# Editing a nanobody against the PTS system EIIA component

The target was the PTS system EIIA component from Bacillota.

Target sequence: MFGIKRKKVDVFEVVTPIEGICIPITAVMDEVFAKKMMGDGFAIRPSEDTNQVVAPISGKIVALPESKHAIGIMDETRGVSVLVHIGLDTVGLNGRGFTAHVKLNQEVKAGTLLVTLDRQTMATAGLDMTTIVVFTEGYTGEVPLGSKLHQQLAAGTPVLKQA

Starting nanobody, numbered sequentially along the chain: QVQLVESGGGLVQAGGSLRLSCAASGATSSLVATTWFRQAPGKEREFVAAVRLRDDLTTYLPSVKGRFTISRDNAKNTVYLQMSSLKPEDTAVYYCGGLPFNEGDPDLFRMYWGQGTQVTVSS

Predicted structure:
Amino acid sequence: MFGIKRKKVDVFEVVTPIEGICIPITAVMDEVFAKKMMGDGFAIRPSEDTNQVVAPISGKIVALPESKHAIGIMDETRGVSVLVHIGLDTVGLNGRGFTAHVKLNQEVKAGTLLVTLDRQTMATAGLDMTTIVVFTEGYTGEVPLGSKLHQQLAAGTPVLKQA
Amino acid sequence: QVQLVESGGGLVQAGGSLRLSCAASGATSSLVATTWFRQAPGKEREFVAAVRLRDDLTTYLPSVKGRFTISRDNAKNTVYLQMSSLKPEDTAVYYCGGLPFNEGDPDLFRMYWGQGTQVTVSS
């Protein structure tokens, strides 16, 4: 055992984007996501007062619409892309209640703050704030949530690791 | 714009088979998924099956899994629904839907829909 050193293996790590209850993507109340038309993924029903959305993977910001309700991130090394979709029907806020802390083409690490939410604005609009992570490219398969399913998790909690 | 045209519906006895087709035309490169929904008289529209066009990721309504298969022919811009072991409760108008998405504008979930094709399963 001593005298054998293993080089650190680059790992692909996925973390939860927001504090809340972890749910399977099939439980999202939107058929586009629940029926995996956008891909495999998972979601978080956020805690009522939580307002920080973090990057679920390391990579480059490749989509940041003016409405800021969704963020695309690409791991260029592995060819994996995710979409973080913040709430349902939140495009209709036209950016109100979203404060971006990143820019298009910025490199981020998993756990980097992406967006701060004004939860009062979302609550007044009556919006479902379920936050979805979907793999739009380069990964297929169910996310192995295991014992984390239906549990309260802090933002940035690992849910997937692959070498 | 994308246009979707369903075909292949008809009358079949219980236990029988049908293959539905959904031909897409127009700006089809914008589509990332194709889906089948159905609607029986007096009922809400019900999801049946979907395929993600990049990699053929498929999803089925549990009651049709193992009996229905969604597939596609990229050269023809056509998606199929092979229906086997048909039951009277499968009687409905079947609608093909197309989901557009552009990474530059990630909130384009306004589905294109076809006109529908009637499937009637008699006992």

All structures and changes in binding described here were computed, not measured.

## Round 1: glutamine in place of Leu99

Leu99, in the binder's CDR3, rested against target Val32 and Met37. Glutamine here yielded a much looser predicted binder, so the starting design remained the incumbent, the best so far. The variant could not be placed reliably on the target. A polar amide probably suited this hydrophobic patch poorly.

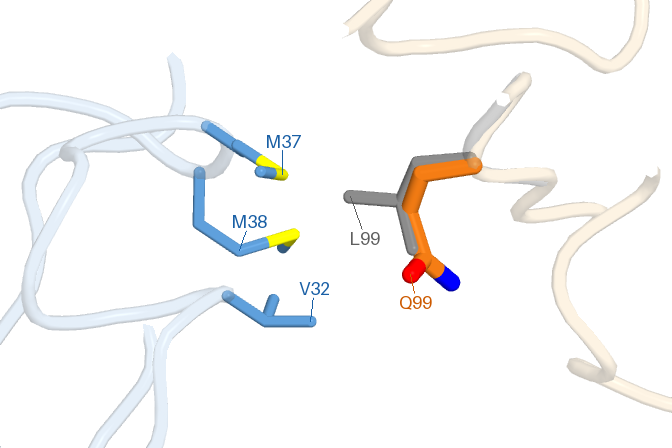
Glutamine (orange) in place of Leu99 (gray), overlaid on the earlier pose, with target Val32, Met37 and Met38 (blue). Dashes in these pictures mark polar contacts in a single prediction; the description keeps to bonds found in a majority of the models.

## Round 2: isoleucine in place of Thr35

Thr35 in CDR1 touched target Met37. In the isoleucine variant, predicted recognition was far poorer than in the incumbent. Ile35 only grazed target Val32 and Met37, while binder Phe47 and Leu99 lost Met37, suggesting that the extra bulk disturbed the fit around that methionine.

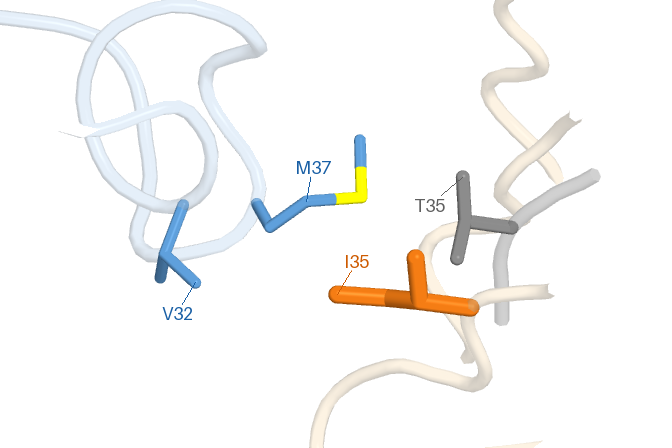
Isoleucine in place of Thr35, with target Val32 and Met37.

## Round 3: aspartate in place of Phe101, tyrosine in place of Phe109

Both CDR3 phenylalanines contacted target Met38, and Phe109 also met Val32, Phe33 and His85. Aspartate and tyrosine together were expected to weaken the complex. The pose shifted, and neither new residue held a steady contact. Added polarity may have disfavored this greasy surface, though neither edit was tested alone.

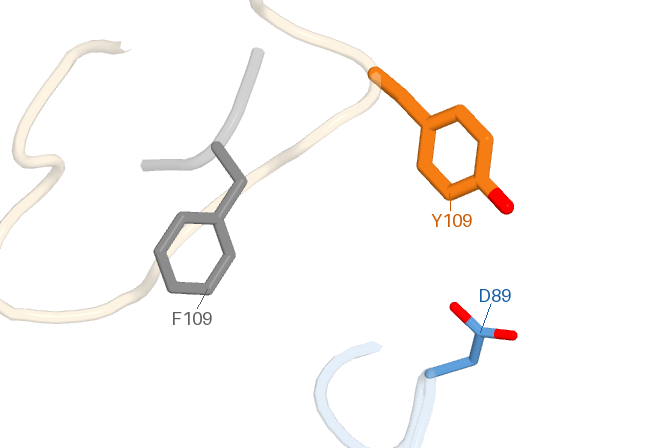
Tyrosine in place of Phe109, with the old binder overlaid on the new pose and target Asp89 drawn.

## Round 4: leucine in place of Glu103

Glu103 in CDR3 only brushed target Ala63. Leucine yielded a tighter predicted binder, which became the incumbent. Leu103 settled against target Val62 and Gly72, where a nonpolar side chain was probably easier to bury than a carboxylate.

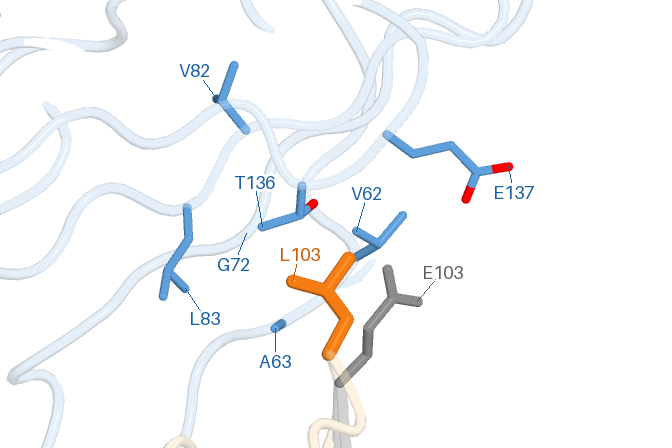
Leucine in place of Glu103, with target Val62, Ala63 and Gly72.

## Round 5: methionine in place of Leu108, leucine in place of Phe109

In CDR3, Leu108 lay against target Leu83, and Phe109 against Phe33, Met38 and His85. With methionine and leucine, modelled recognition was poorer than in the incumbent. Met108 made no lasting contact, and Leu109 reached only target Val32 and Met38. Losing the broad ring may have mattered, but the two effects could not be separated.

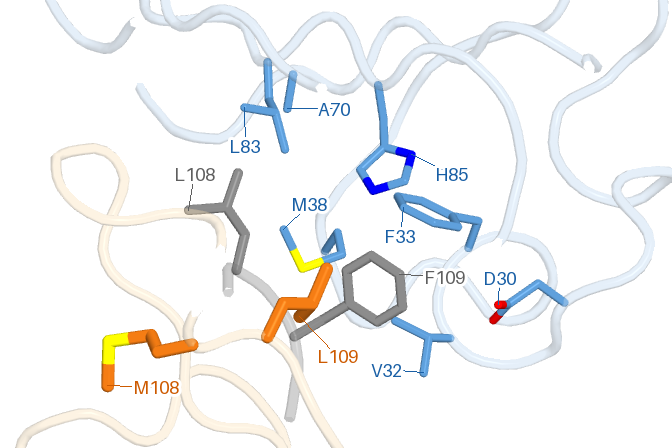
Methionine in place of Leu108 and leucine in place of Phe109, with target Phe33, Met38, Leu83 and His85.

## Round 6: tyrosine in place of Leu99, isoleucine in place of Leu103

Binder Leu99 touched target Val32 and Met37, while Leu103 touched Val62 and Gly72. The paired edits were expected to weaken the complex greatly. In a shifted pose, Tyr99 met target Val32 and Met38, Ile103 kept only Val62, and binder Thr35 and Phe47 lost Met37. The ring may have been too bulky, although isoleucine could also have contributed.

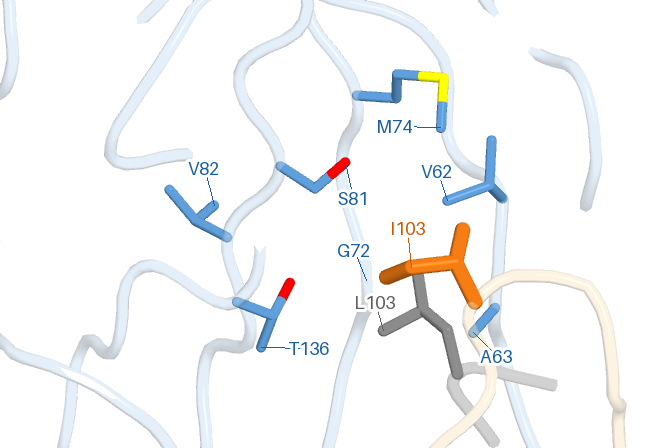
Isoleucine in place of Leu103, with target Val62, Ala63 and Gly72.

## Round 7: aspartate in place of Arg52

Arg52 in CDR2 formed a salt bridge with target Asp40, hydrogen-bonded to the Lys36 backbone and leaned on Gly39. Aspartate yielded a far looser predicted binder. No dependable pose emerged, plausibly because the short acid could not replace those bonds and would repel Asp40.

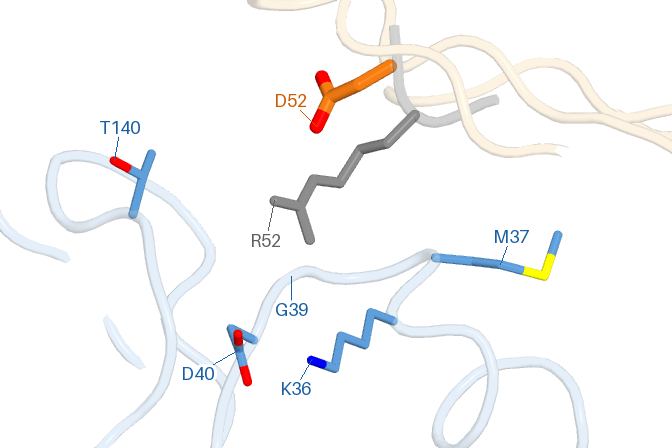
Aspartate in place of Arg52, with target Lys36, Gly39 and Asp40.

## Round 8: tyrosine in place of Ala33

Ala33 in CDR1 sat against target Met37. In the tyrosine variant, computed recognition fell far below the incumbent's. Its placement on the target was uncertain, and there was probably no room for a ring beside the methionine.

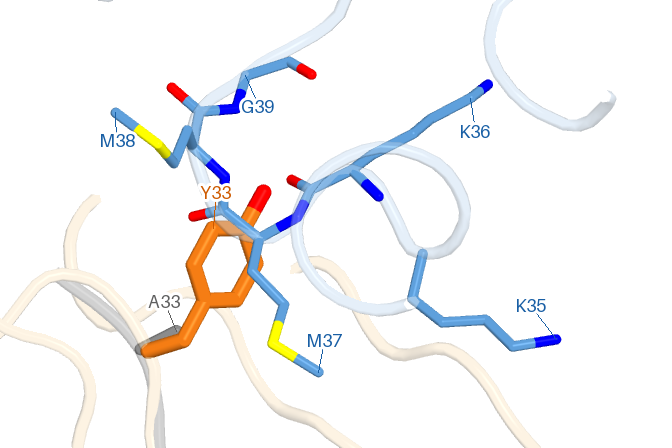
Tyrosine in place of Ala33, overlaid on the earlier pose, with target Lys36, Met37 and Met38.

## Round 9: serine in place of Arg54

Arg54 in CDR2 hydrogen-bonded to the backbone of target Phe135 and Thr136. Serine was expected to weaken the complex. Ser54 held no steady contact, probably being too short. Binder Arg52 switched to the backbone of target Met38 and Phe135, giving up its bonds to Lys36 and Asp40.

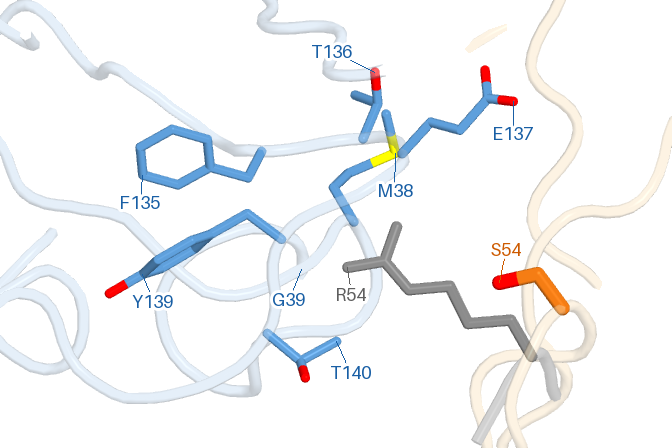
Serine in place of Arg54, with target Met38, Phe135 and Thr136.

## Round 10: methionine in place of Leu99

Binder Leu99 still contacted target Val32 and Met37. Methionine yielded a much looser predicted binder, with no trustworthy pose. Hydrophobicity alone therefore seemed insufficient, and leucine's branched shape probably mattered too.

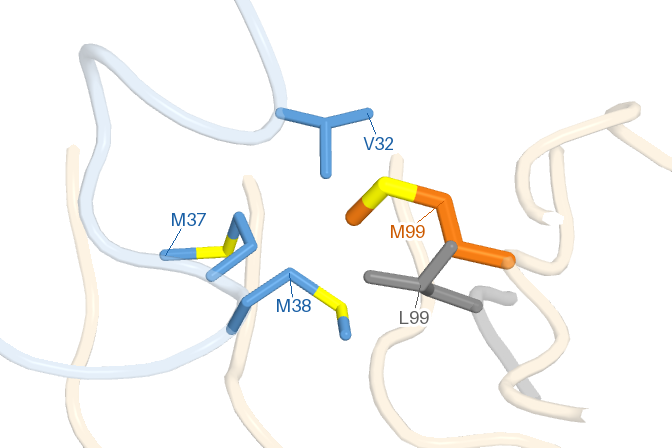
Methionine in place of Leu99, with target Val32, Met37 and Met38.

## Round 11: phenylalanine in place of Met111

Met111 in CDR3 lightly touched target Val32 and Met37. In the phenylalanine variant, predicted recognition was far poorer than in the incumbent. Phe111 engaged both residues more fully, while binder Ala50 lost Met37. These contacts did not readily explain so large a drop.

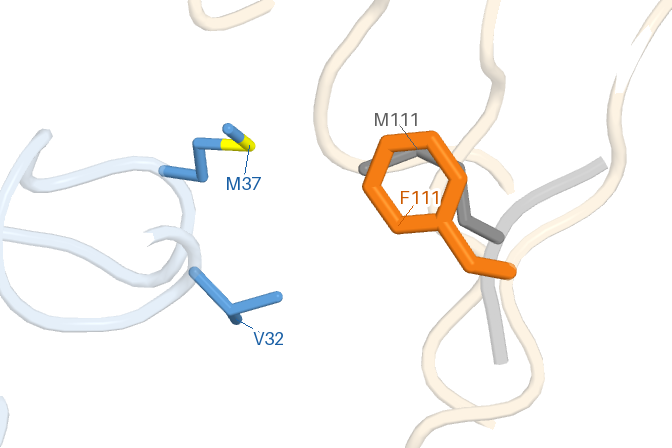
Phenylalanine in place of Met111, with target Val32 and Met37.

## Round 12: phenylalanine in place of Leu99, isoleucine in place of Phe109

Binder Leu99 covered target Val32 and Met37, and Phe109 covered Phe33, Met38 and His85. Together, the edits were expected to weaken the complex severely. No reliable pose was found. Both positions stayed hydrophobic, suggesting a mismatch of shape at one or both.

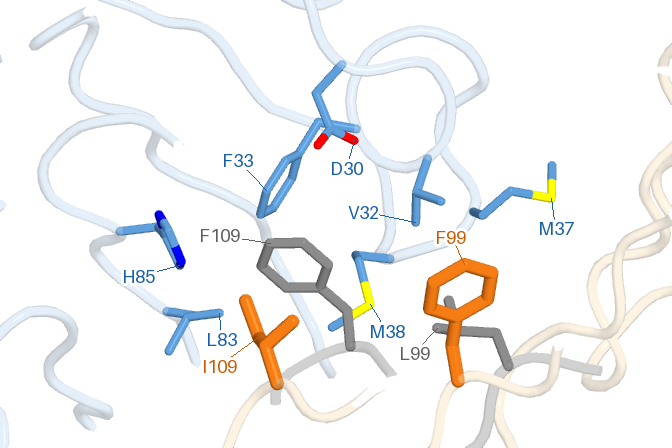
Phenylalanine in place of Leu99 and isoleucine in place of Phe109, with target Val32, Phe33, Met37 and Met38.

## Round 13: phenylalanine in place of Leu57

Leu57 in CDR2 lay against target Lys36. Phenylalanine yielded a tighter predicted binder and joined Leu103 in the incumbent. Phe57 kept the contact, and binder Arg54 gained a hydrogen bond to the backbone of target Met38. A flat ring may have supported the lysine's long side chain better.

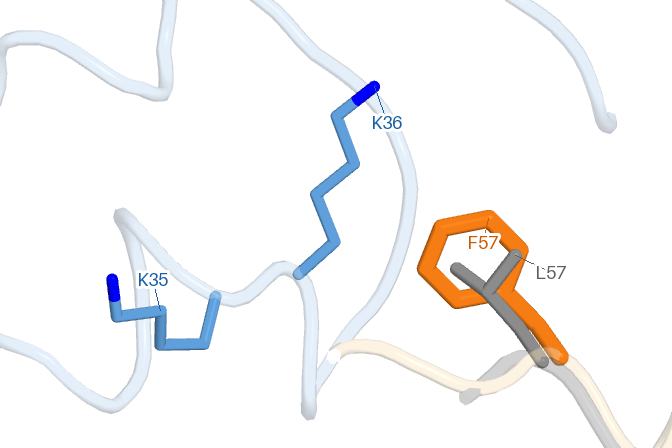
Phenylalanine in place of Leu57, with target Lys35 and Lys36.

## Round 14: tyrosine in place of Arg54

Binder Arg54 now bonded to the backbone of target Met38, Phe135 and Thr136. In the tyrosine variant, modelled recognition was poorer than in the incumbent. Tyr54 rested on target Thr140 instead. Like serine, it apparently could not match arginine's combination of reach and multiple hydrogen-bond donors.

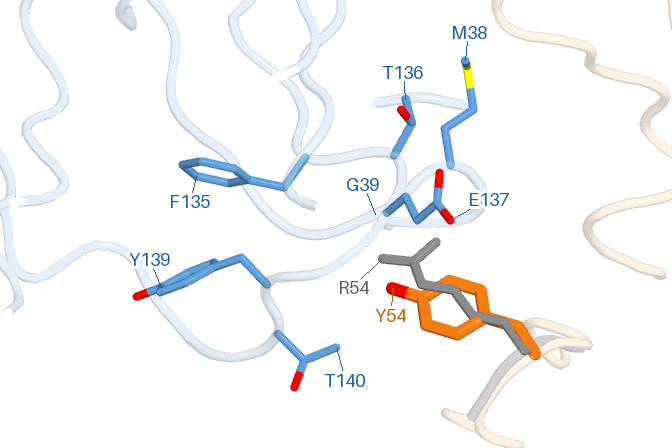
Tyrosine in place of Arg54, with target Met38, Phe135, Thr136 and Thr140.

## Round 15: tyrosine in place of Phe57, alanine in place of Pro100

Binder Phe57 touched target Lys36, whereas Pro100 in CDR3 had no stable target contact. The pair of edits was expected to strengthen the complex, and both were kept. Tyr57 stayed on Lys36, and Ala100 likewise made no steady contact. Binder Asp107, Leu108 and Phe109 gained target Val91, Pro65 and Val32, respectively. Removing proline may have let CDR3 settle, but neither edit could be credited alone.

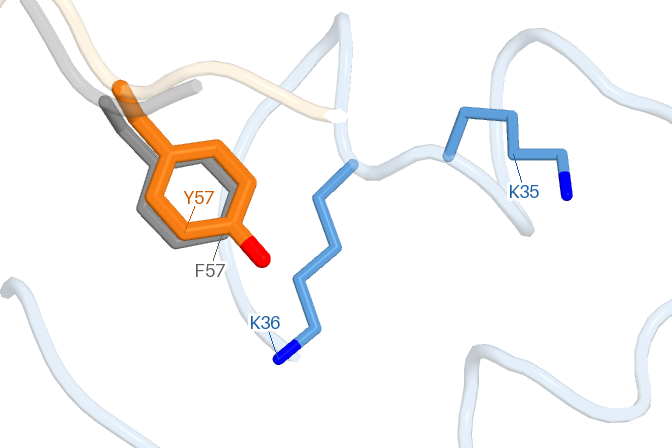
Tyrosine in place of Phe57, with target Lys35 and Lys36.

## Round 16: methionine in place of Val32, valine in place of Ala33

In CDR1, the binder's own Val32 skimmed target Met37 and Met38, and Ala33 touched Met37. The two edits yielded a far looser predicted binder. Met32 reached target Met38 and Val33 kept Met37, but binder Thr35 lost Met37, Phe37 lost Glu31, and Arg52 lost its salt bridge to Asp40. Bulk from either edit may have displaced these contacts.

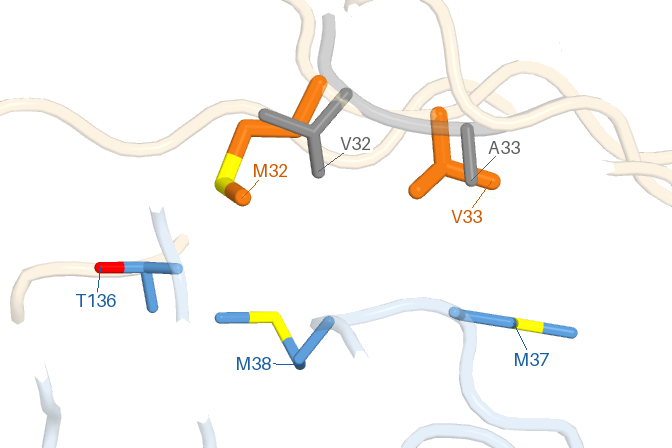
Methionine in place of binder Val32 and valine in place of Ala33, with target Met37, Met38 and Thr136.

## The final design

The best design came from round 15 and was predicted to bind far better than the start. It carried tyrosine in place of Leu57, alanine in place of Pro100 and leucine in place of Glu103, and its interface was modelled with confidence.

Final sequence: QVQLVESGGGLVQAGGSLRLSCAASGATSSLVATTWFRQAPGKEREFVAAVRLRDDYTTYLPSVKGRFTISRDNAKNTVYLQMSSLKPEDTAVYYCGGLAFNLGDPDLFRMYWGQGTQVTVSS

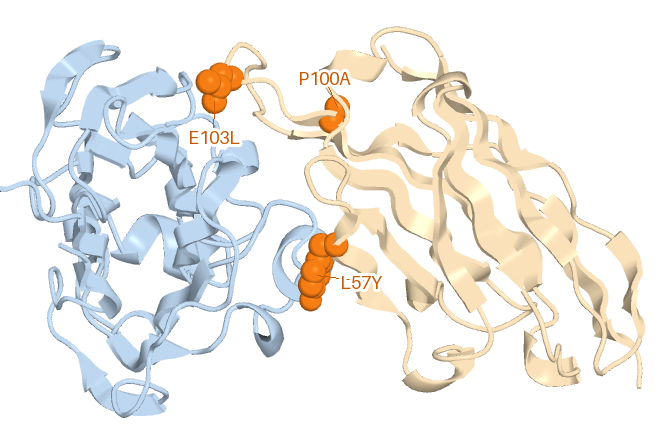
The final complex, with the target pale blue, the binder pale orange and side chains that differ from the start as orange spheres.

## What this target wanted from a binder

The predictions favored a close fit around target Met37, made by small binder residues (Ala33, Thr35 and Ala50) together with Phe47 and Leu99. They also favored keeping binder Phe101 and Phe109 over target Met38, and arginines at 52 and 54 to bond with the target backbone and, for Arg52, with Asp40.

Predicted gains lay outside that core: leucine at binder position 103 against target Val62, and an aromatic ring at 57 against Lys36, best as tyrosine accompanied by Ala100. The predictions argued against adding bulk around target Met37, replacing binder Leu99 even with another hydrophobic residue, or removing either arginine. Replacements of Phe101 and Phe109 also fared poorly, though they were tried only in paired edits.